# Mutating a helical minibinder against a Priestia SH3b domain-containing protein

Target, the SH3b domain-containing protein (possibly one domain of it): MKTITKSISVLALAAGFTFSSLSGTLPFTHEQTASAAEKINAPFSVYEVTANVLNIRSKPSTQGKILDTLRKKDQIEVVKFVNADWAAIKIIGGTGYISTSYLMKVPSTVHTAANLNLRTGPSTSNKVVTTIPKGKSVSFLAWGYSKDNKLSFDWAFVEYNGFKGYVSTSYLQLPTYR

Starting binder: MKEELIKKFQEYHKAFVEGKLEEYDLEEFEKDFKEYMKDFTEEDEKKRGPEVAVLIDIRNAFKRLKKEKK

Predicted complex (target, then binder):
Amino acid sequence: MKTITKSISVLALAAGFTFSSLSGTLPFTHEQTASAAEKINAPFSVYEVTANVLNIRSKPSTQGKILDTLRKKDQIEVVKFVNADWAAIKIIGGTGYISTSYLMKVPSTVHTAANLNLRTGPSTSNKVVTTIPKGKSVSFLAWGYSKDNKLSFDWAFVEYNGFKGYVSTSYLQLPTYR
Amino acid sequence: MKEELIKKFQEYHKAFVEGKLEEYDLEEFEKDFKEYMKDFTEEDEKKRGPEVAVLIDIRNAFKRLKKEKK
């Protein structure tokens, strides 16, 4: 008995703000449910669709066959960005591609794995704004961008108790997806 | 070759996380973004990760601000 390979979907985070309107006739597609795009509990890769309809295509191109669609407010995990215009998502049976123009990053909740400092910038030389105790929830807002143009998974921009600032990712419980 | 652009994107990134993108010009950002991405699309795959994601997030935040002003 072993291995975990389940996706746990449906963790509806707050829709946030925008308001619903009444009845819309849905334009629908063949089997367009949320199940066509896998949703994964990975706080750094989850986006909300901002277009009324967003095509999922077989290629990262408008000439790709439309395989399915997403609707406004659907949340999806982007597996990777192919380029500035196209993102890859996981679908049943393989990979689908969506335009990046209609994606909004969704803030995610992560927990602290140790006491950590929230700082004014993404460096240990930046001033400490507050200290966050171990075991607390913080809102992950963005990766911290490194001055040296390195891959910067070392810092995250978060919100805690109304404070926004940078924390070391070494002290966050960050889920990994396999 | 790209130090000036990298510094611009560090400034855009800072403005994005601080909620100050309204102080910057979307047309100039789009021009800078296209120039930056020309060198990125044919390079090492490892450079596409968080940097590309952050730049796309910034562009989309700009576009939402523009839409709100219409």

The 70-residue binder met the target with three helices. Helix 1 lay against an aromatic patch of target W143, Y145, F157 and Y166, helix 2 touched target A84, and helix 3 ran across target F81, D85 and T100 to M104.

All structures and binding effects described here were computed, not measured. Each variant was built on the incumbent, the best design up to that point.

## 1. G49Q

Binder G49, in helix 3, had no lasting target contact. The predicted effect of G49Q on binding was favorable, and the variant became the incumbent. Glutamine lay against target K80 and F81 and hydrogen-bonded to the F81 backbone, probably supplying an anchor that glycine could not.

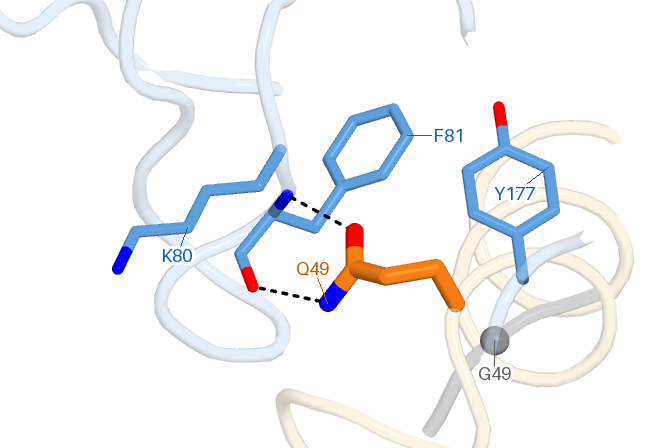
G49Q with target K80, F81 and Y177 (old side chain gray, new orange, target residues blue). In every panel, a dashed line is a polar contact in that particular model; some don't hold up in repeat predictions, and the text doesn't count them.

## 2. Q10S+F40M+P50R

Binder Q10 hydrogen-bonded to target S146 and the K150 backbone, loop residue F40 lacked stable contacts, and P50 touched target W143 and F153. The modelled complex became more stable, and all three mutations were kept. S10 bonded to the backbones of target S146 and K150, R50 retained both aromatic neighbours, and M40 remained unengaged. Serine may fit this target loop better, although its contribution was not isolated.

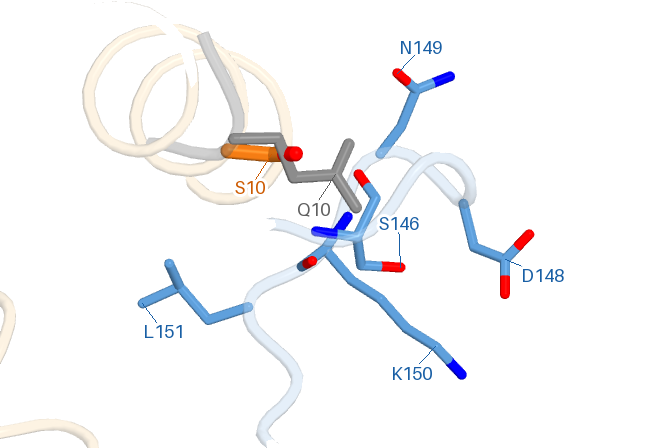
Q10S with target S146, N149, K150 and L151.

## 3. S10D+F16Y+K46E

Binder S10 held the target loop backbone, F16 had no regular partner, and K46 grazed target N41. The variant was predicted to bind about as before and was not kept. D10 bonded to the target L151 backbone instead, Y16 bonded to target K105, and E46 stayed peripheral. Gains and losses may have cancelled.

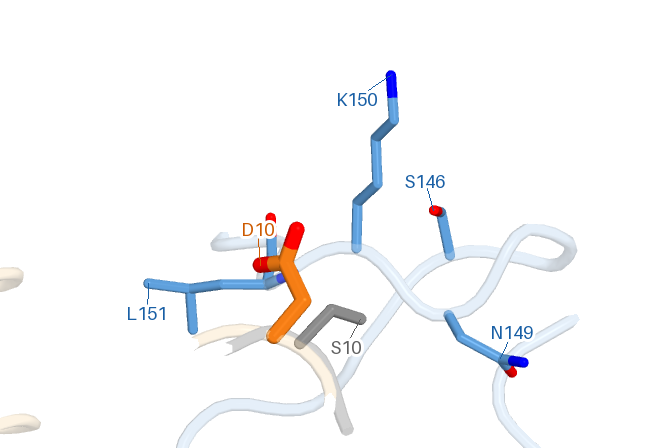
S10D with target S146, N149, K150 and L151.

## 4. Y36F+D57E+N60K

Binder Y36, in helix 2, grazed target L151. In helix 3, D57 touched target K105 and N60 hydrogen-bonded to the backbones of target T100 and L103. Per the model, binding moved sharply downward, and the incumbent stayed. The binder shifted, F36 made no lasting contact, E57 retained its partner, and K60 lost the T100 bond. Lysine cannot both donate and accept hydrogen bonds as an amide does, which may have contributed.

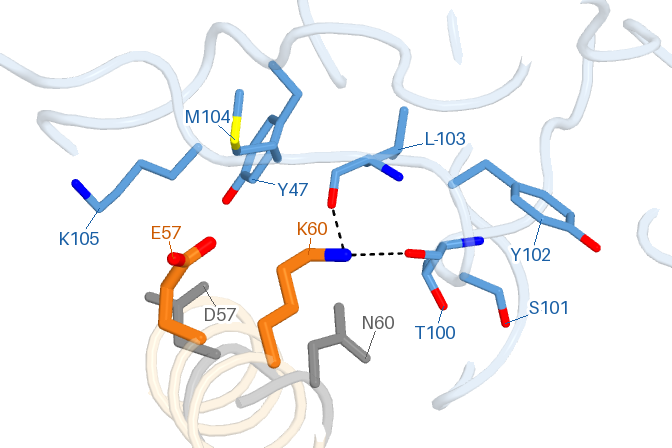
N60K and D57E with target T100, L103, M104 and K105.

## 5. K46L

Binder K46, early in helix 3, only brushed target N41. Predicted affinity after K46L stood about level with that of the incumbent, which was retained. Leucine reached target I40 and Y177, but the binder shifted and helix 1 lost contacts with target S146, N149 and K150, possibly offsetting the hydrophobic gain.

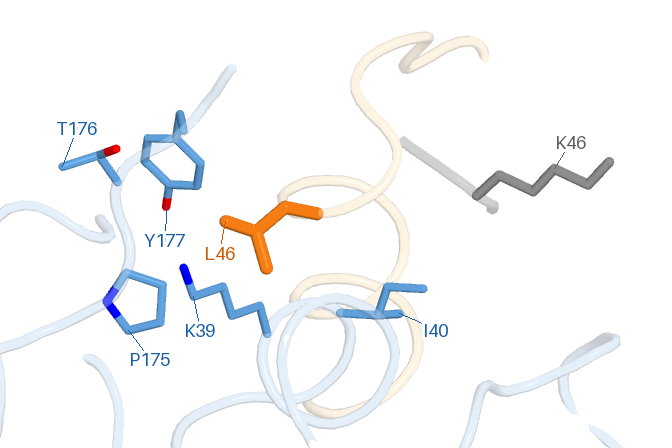
K46L with target I40 and Y177, the old binder overlaid on the new pose.

## 6. Q49F

Binder Q49 touched target N41, P43, K80 and F81 and bonded to the F81 backbone. The computed change in binding was a decrease, and Q49F was dropped. In a shifted pose, phenylalanine contacted target S45, V78, K80 and F81. Its ring offered no hydrogen bond, and nonpolar contact apparently did not compensate.

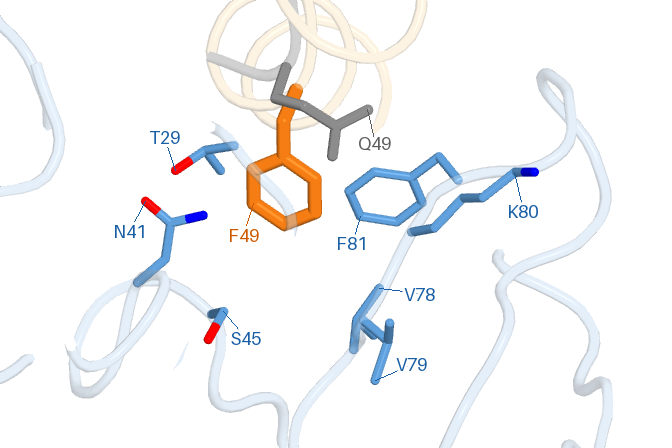
Q49F with target S45, V78, K80 and F81.

## 7. H13W+Y36Q+E51F

Binder H13 bonded to the target W143 backbone and touched target Y145 and L151. Y36 grazed that leucine, while E51 lay against target L151 and F153. The predicted effect was strongly unfavorable, and the variant was discarded. W13 touched target A142 and Y145 without the backbone bond, Q36 was unengaged, and F51 kept the same partners. The bulky indole may have caused the accompanying shift in pose, but it was not tested alone.

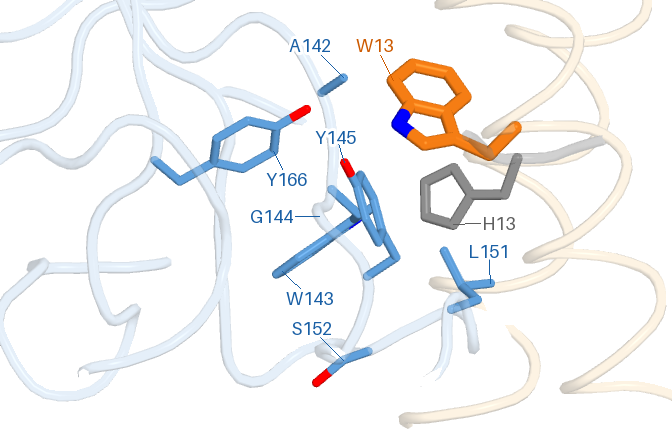
H13W with target A142, W143, Y145 and L151.

## 8. S10Y+E45S+N60S

Binder S10 and N60 both hydrogen-bonded to target backbone, and E45 touched target N83. The modelled complex became far less stable, leaving the incumbent in place. Y10 rested on target Y145, S146 and N149 without serine's bonds, S60 scarcely reached the target, and binder R59 lost its salt bridge to target D85. A new bond from S45 to the target F81 backbone seemingly could not repay these losses.

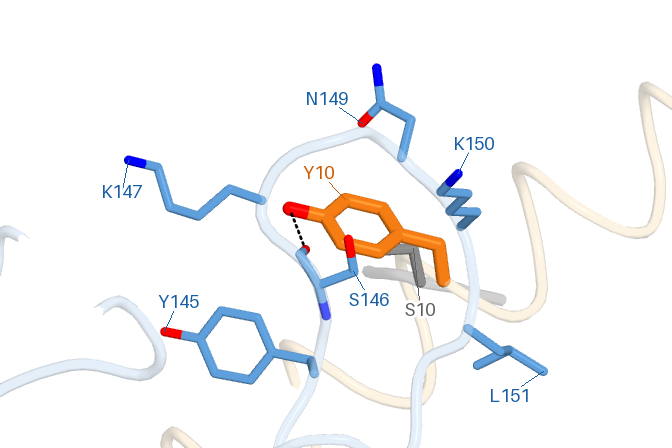
S10Y with target Y145, S146 and N149.

## 9. F9P+M37A+I56M

Binder F9 brushed target L151, M37 touched target A84, and I56 sat among target F81, A84 and T100. The variant was expected to bind far less avidly and was rejected. The pose moved, with P9 disengaged, A37 against target N83 and A84, and M56 exchanging target A84 for L103. Proline may have disrupted helix 1, though the other mutations could share responsibility.

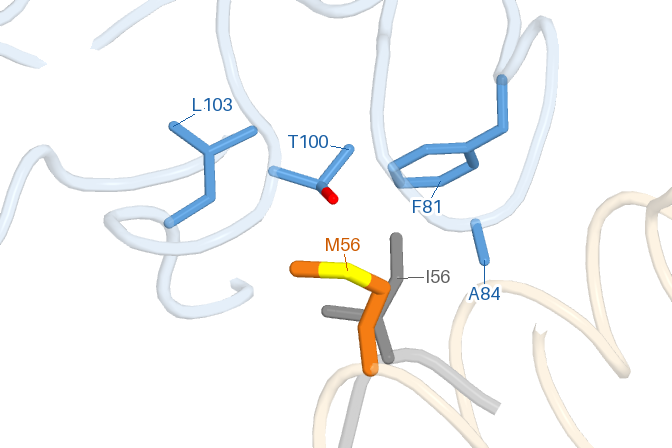
I56M with target F81, A84, T100 and L103, the old binder overlaid on the new pose.

## 10. Y36F+Q49K+I56T

Binder Y36 lay at the margin near target L151, while Q49 and I56 both engaged target F81. Modelled binding moved steeply downward, and the incumbent remained. The binder could not be placed reliably, so its new contacts were unknown. Removing both an amide and a hydrophobic side chain around F81 was a plausible cause.

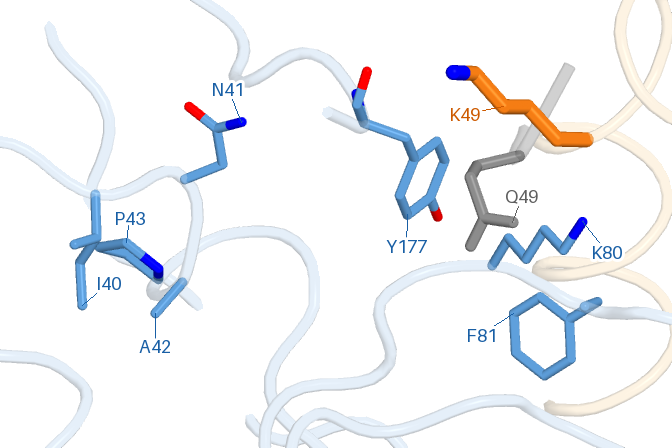
Q49K with target N41, P43, K80 and F81.

## 11. H13Y

Binder H13 contacted target W143, Y145 and L151 and bonded to the W143 backbone. Predicted affinity after H13Y stood below the incumbent's, so histidine stayed. Tyrosine preserved these interactions, but nearby binder S10 exchanged its bond to target S146 for others along the loop. As with tryptophan, the larger ring may have fitted less well, although the contacts gave no clear explanation.

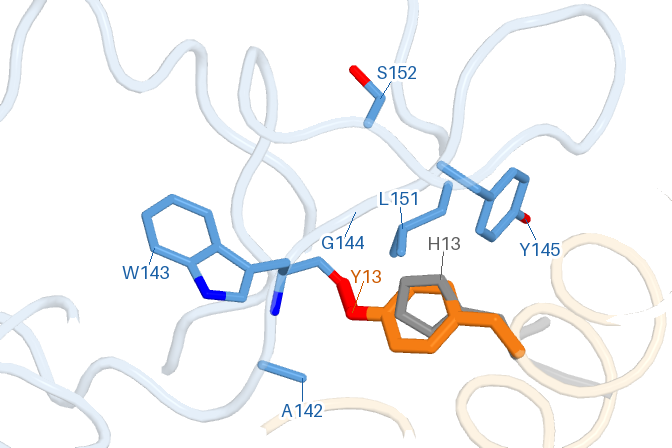
H13Y with target W143, Y145 and L151.

## 12. K7Y+E51I+R59L

Binder K7 touched target N149, and E51 touched target L151 and F153. Binder R59 formed a salt bridge with target D85 and hydrogen bonds to target T100 and the A84 backbone. Computed binding showed a large decrease, and nothing was kept. I51 retained its partners, whereas Y7 and L59 lost theirs. Removing arginine's polar network probably contributed.

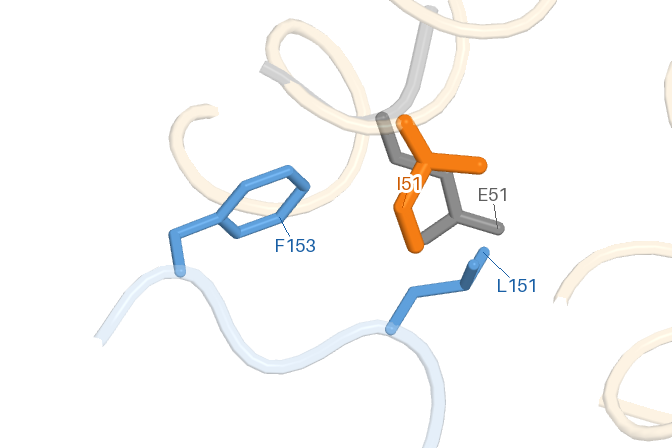
E51I with target L151 and F153.

## 13. V17A

Binder V17, in helix 1, nestled against target Y145, F157 and Y166. The predicted effect of V17A was unfavorable, and valine was retained. Alanine only skimmed target A142 and F157, suggesting that a lone methyl group was too small to cover this aromatic patch.

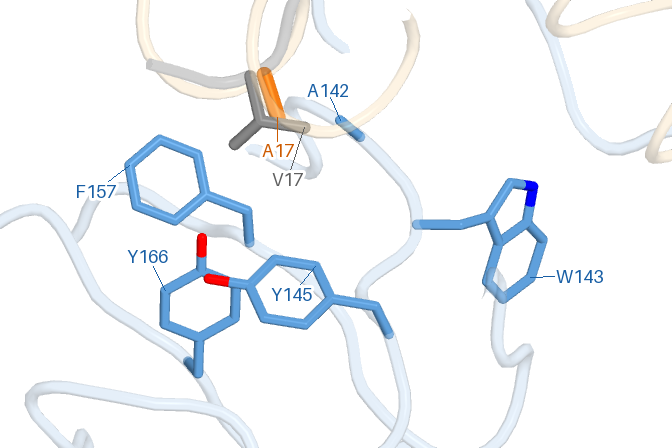
V17A with target Y145, F157 and Y166.

## 14. Y36F+M37E+K46L

Binder Y36 and K46 grazed target L151 and N41, respectively, and M37 touched target A84. The modelled complex became more stable, making this variant the incumbent. L46 lay against target F28 and I40, F36 had no lasting contact, and E37 still touched A84 despite the like charge of nearby target D85. The binder's N-terminal end also gained contacts with target N149 and L151. Leucine's hydrophobic contacts may have helped, but K46L alone had been neutral, so the credit belonged to the combination.

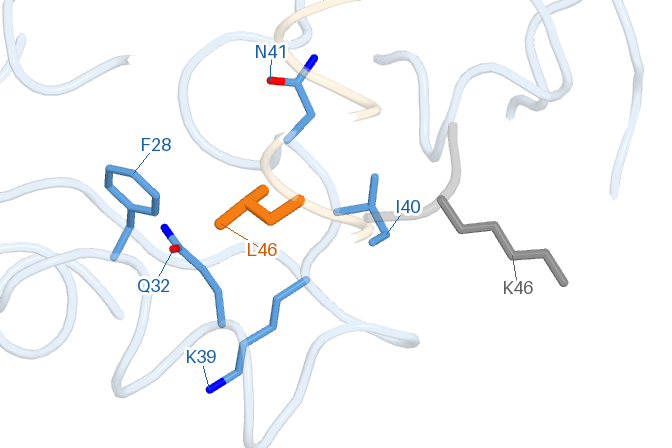
K46L with target F28, I40 and N41, the old binder overlaid on the new pose.

## 15. F16Y

Binder F16, in helix 1, had no persistent target partner. With F16Y, the binder was expected to bind much as before, and the incumbent stood. Tyrosine merely brushed target K105 and A142, probably too lightly to matter.

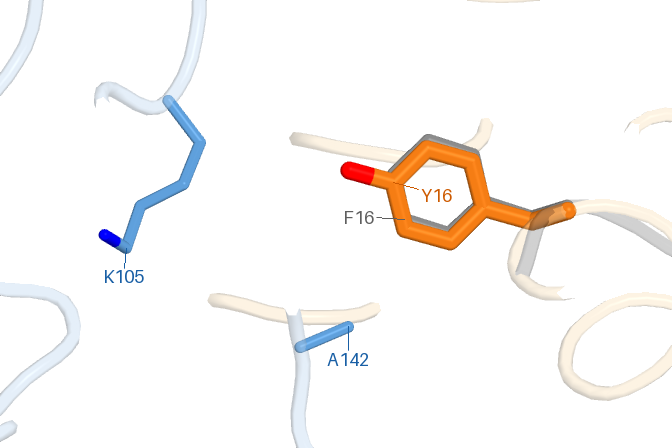
F16Y with target K105 and A142.

## 16. F16Y+E45R+R64K

Binder F16 was unengaged, E45 grazed target I40, and R64 rested on target M104. Per the model, binding moved downward, and the variant was dropped. Y16 remained marginal, R45 bonded to the target V82 backbone, and K64 nearly lost M104. The pose shifted, detaching binder K47 from target L151 and F153. Since F16Y alone was neutral, one or both helix 3 mutations were the likelier cause.

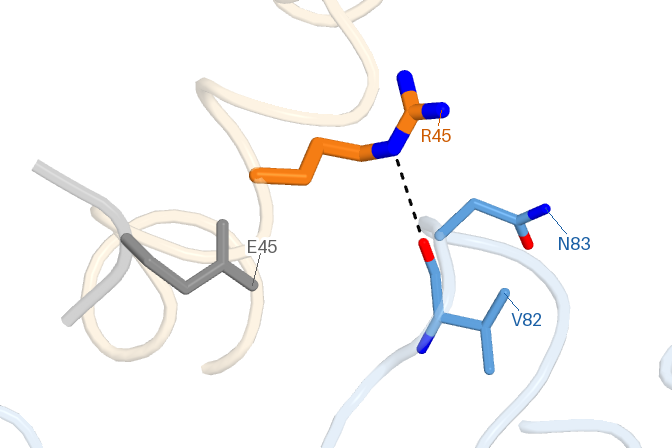
E45R with target V82 and N83, the old binder overlaid on the new pose.

## 17. K14L+F33V+R59Q

Binder K14 touched target Y145, F33 touched target A84, and R59 linked target A84, D85 and T100. Predicted affinity stood below that of the incumbent, which was kept. L14 retained its partner, V33 hardly reached A84, and Q59 disengaged. Like leucine, glutamine probably lacked the reach and charge needed at position 59, though neither was tested alone.

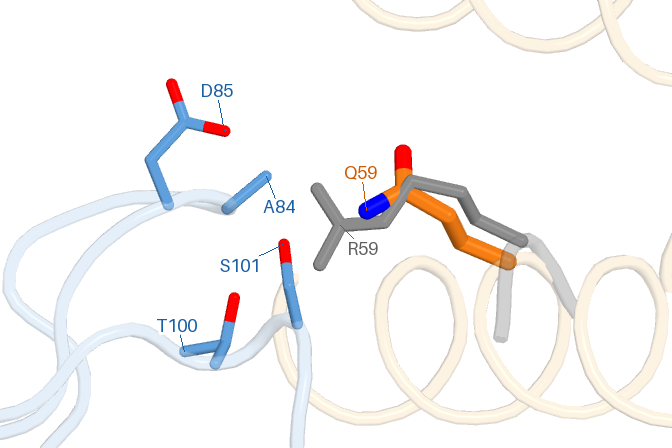
R59Q with target A84, D85 and T100.

## 18. R48Y

Binder R48, in helix 3, made only glancing contact with target V82. The computed change in binding was a large decrease, and R48Y was discarded. Tyrosine found no stable partner, and the binder's N-terminal end lost contacts with target N149 and L151. The local contacts did not explain so large an effect.

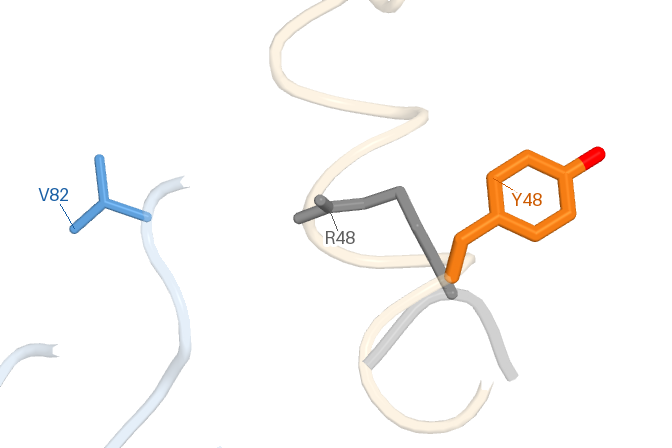
R48Y with target V82.

## The final design and what the target favors

Variant 14 was the best design, with predicted binding far better than at the start. It carried Q10S+Y36F+M37E+F40M+K46L+G49Q+P50R, and its interface was modelled with confidence.

Final binder: MKEELIKKFSEYHKAFVEGKLEEYDLEEFEKDFKEFEKDMTEEDELKRQREVAVLIDIRNAFKRLKKEKK

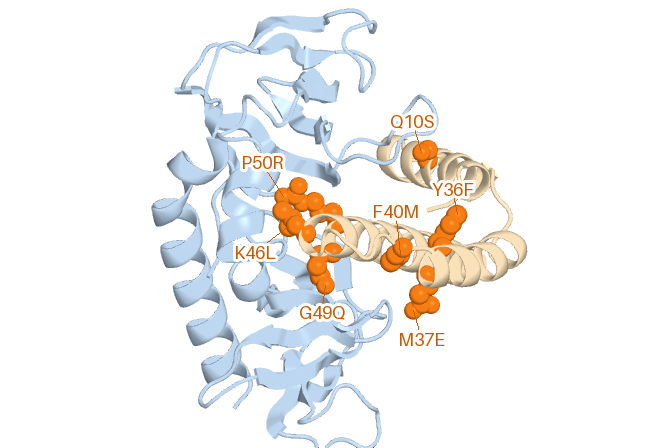
The final complex, with the target pale blue, the binder pale orange and side chains that differ from the start as orange spheres.

The predictions favored polar side chains sized to hydrogen-bond with target backbone: binder Q49 to target F81, H13 to target W143 and, on evidence from combined mutations, S10 to target S146 and N60 to target T100 and L103. They also appeared to favor a long, positive arginine at binder position 59 beside target D85. Hydrophobic support came from binder V17 on target F157 and Y166, I56 on target F81, and L46 on target F28 and I40, the last part of a gain only in combination.

The predictions argued against larger rings at binder position 13, alanine at 17, phenylalanine at 49 and tyrosine at 48. Less directly, they disfavored bulk at 10, proline within helix 1, and replacing I56, R59 or N60.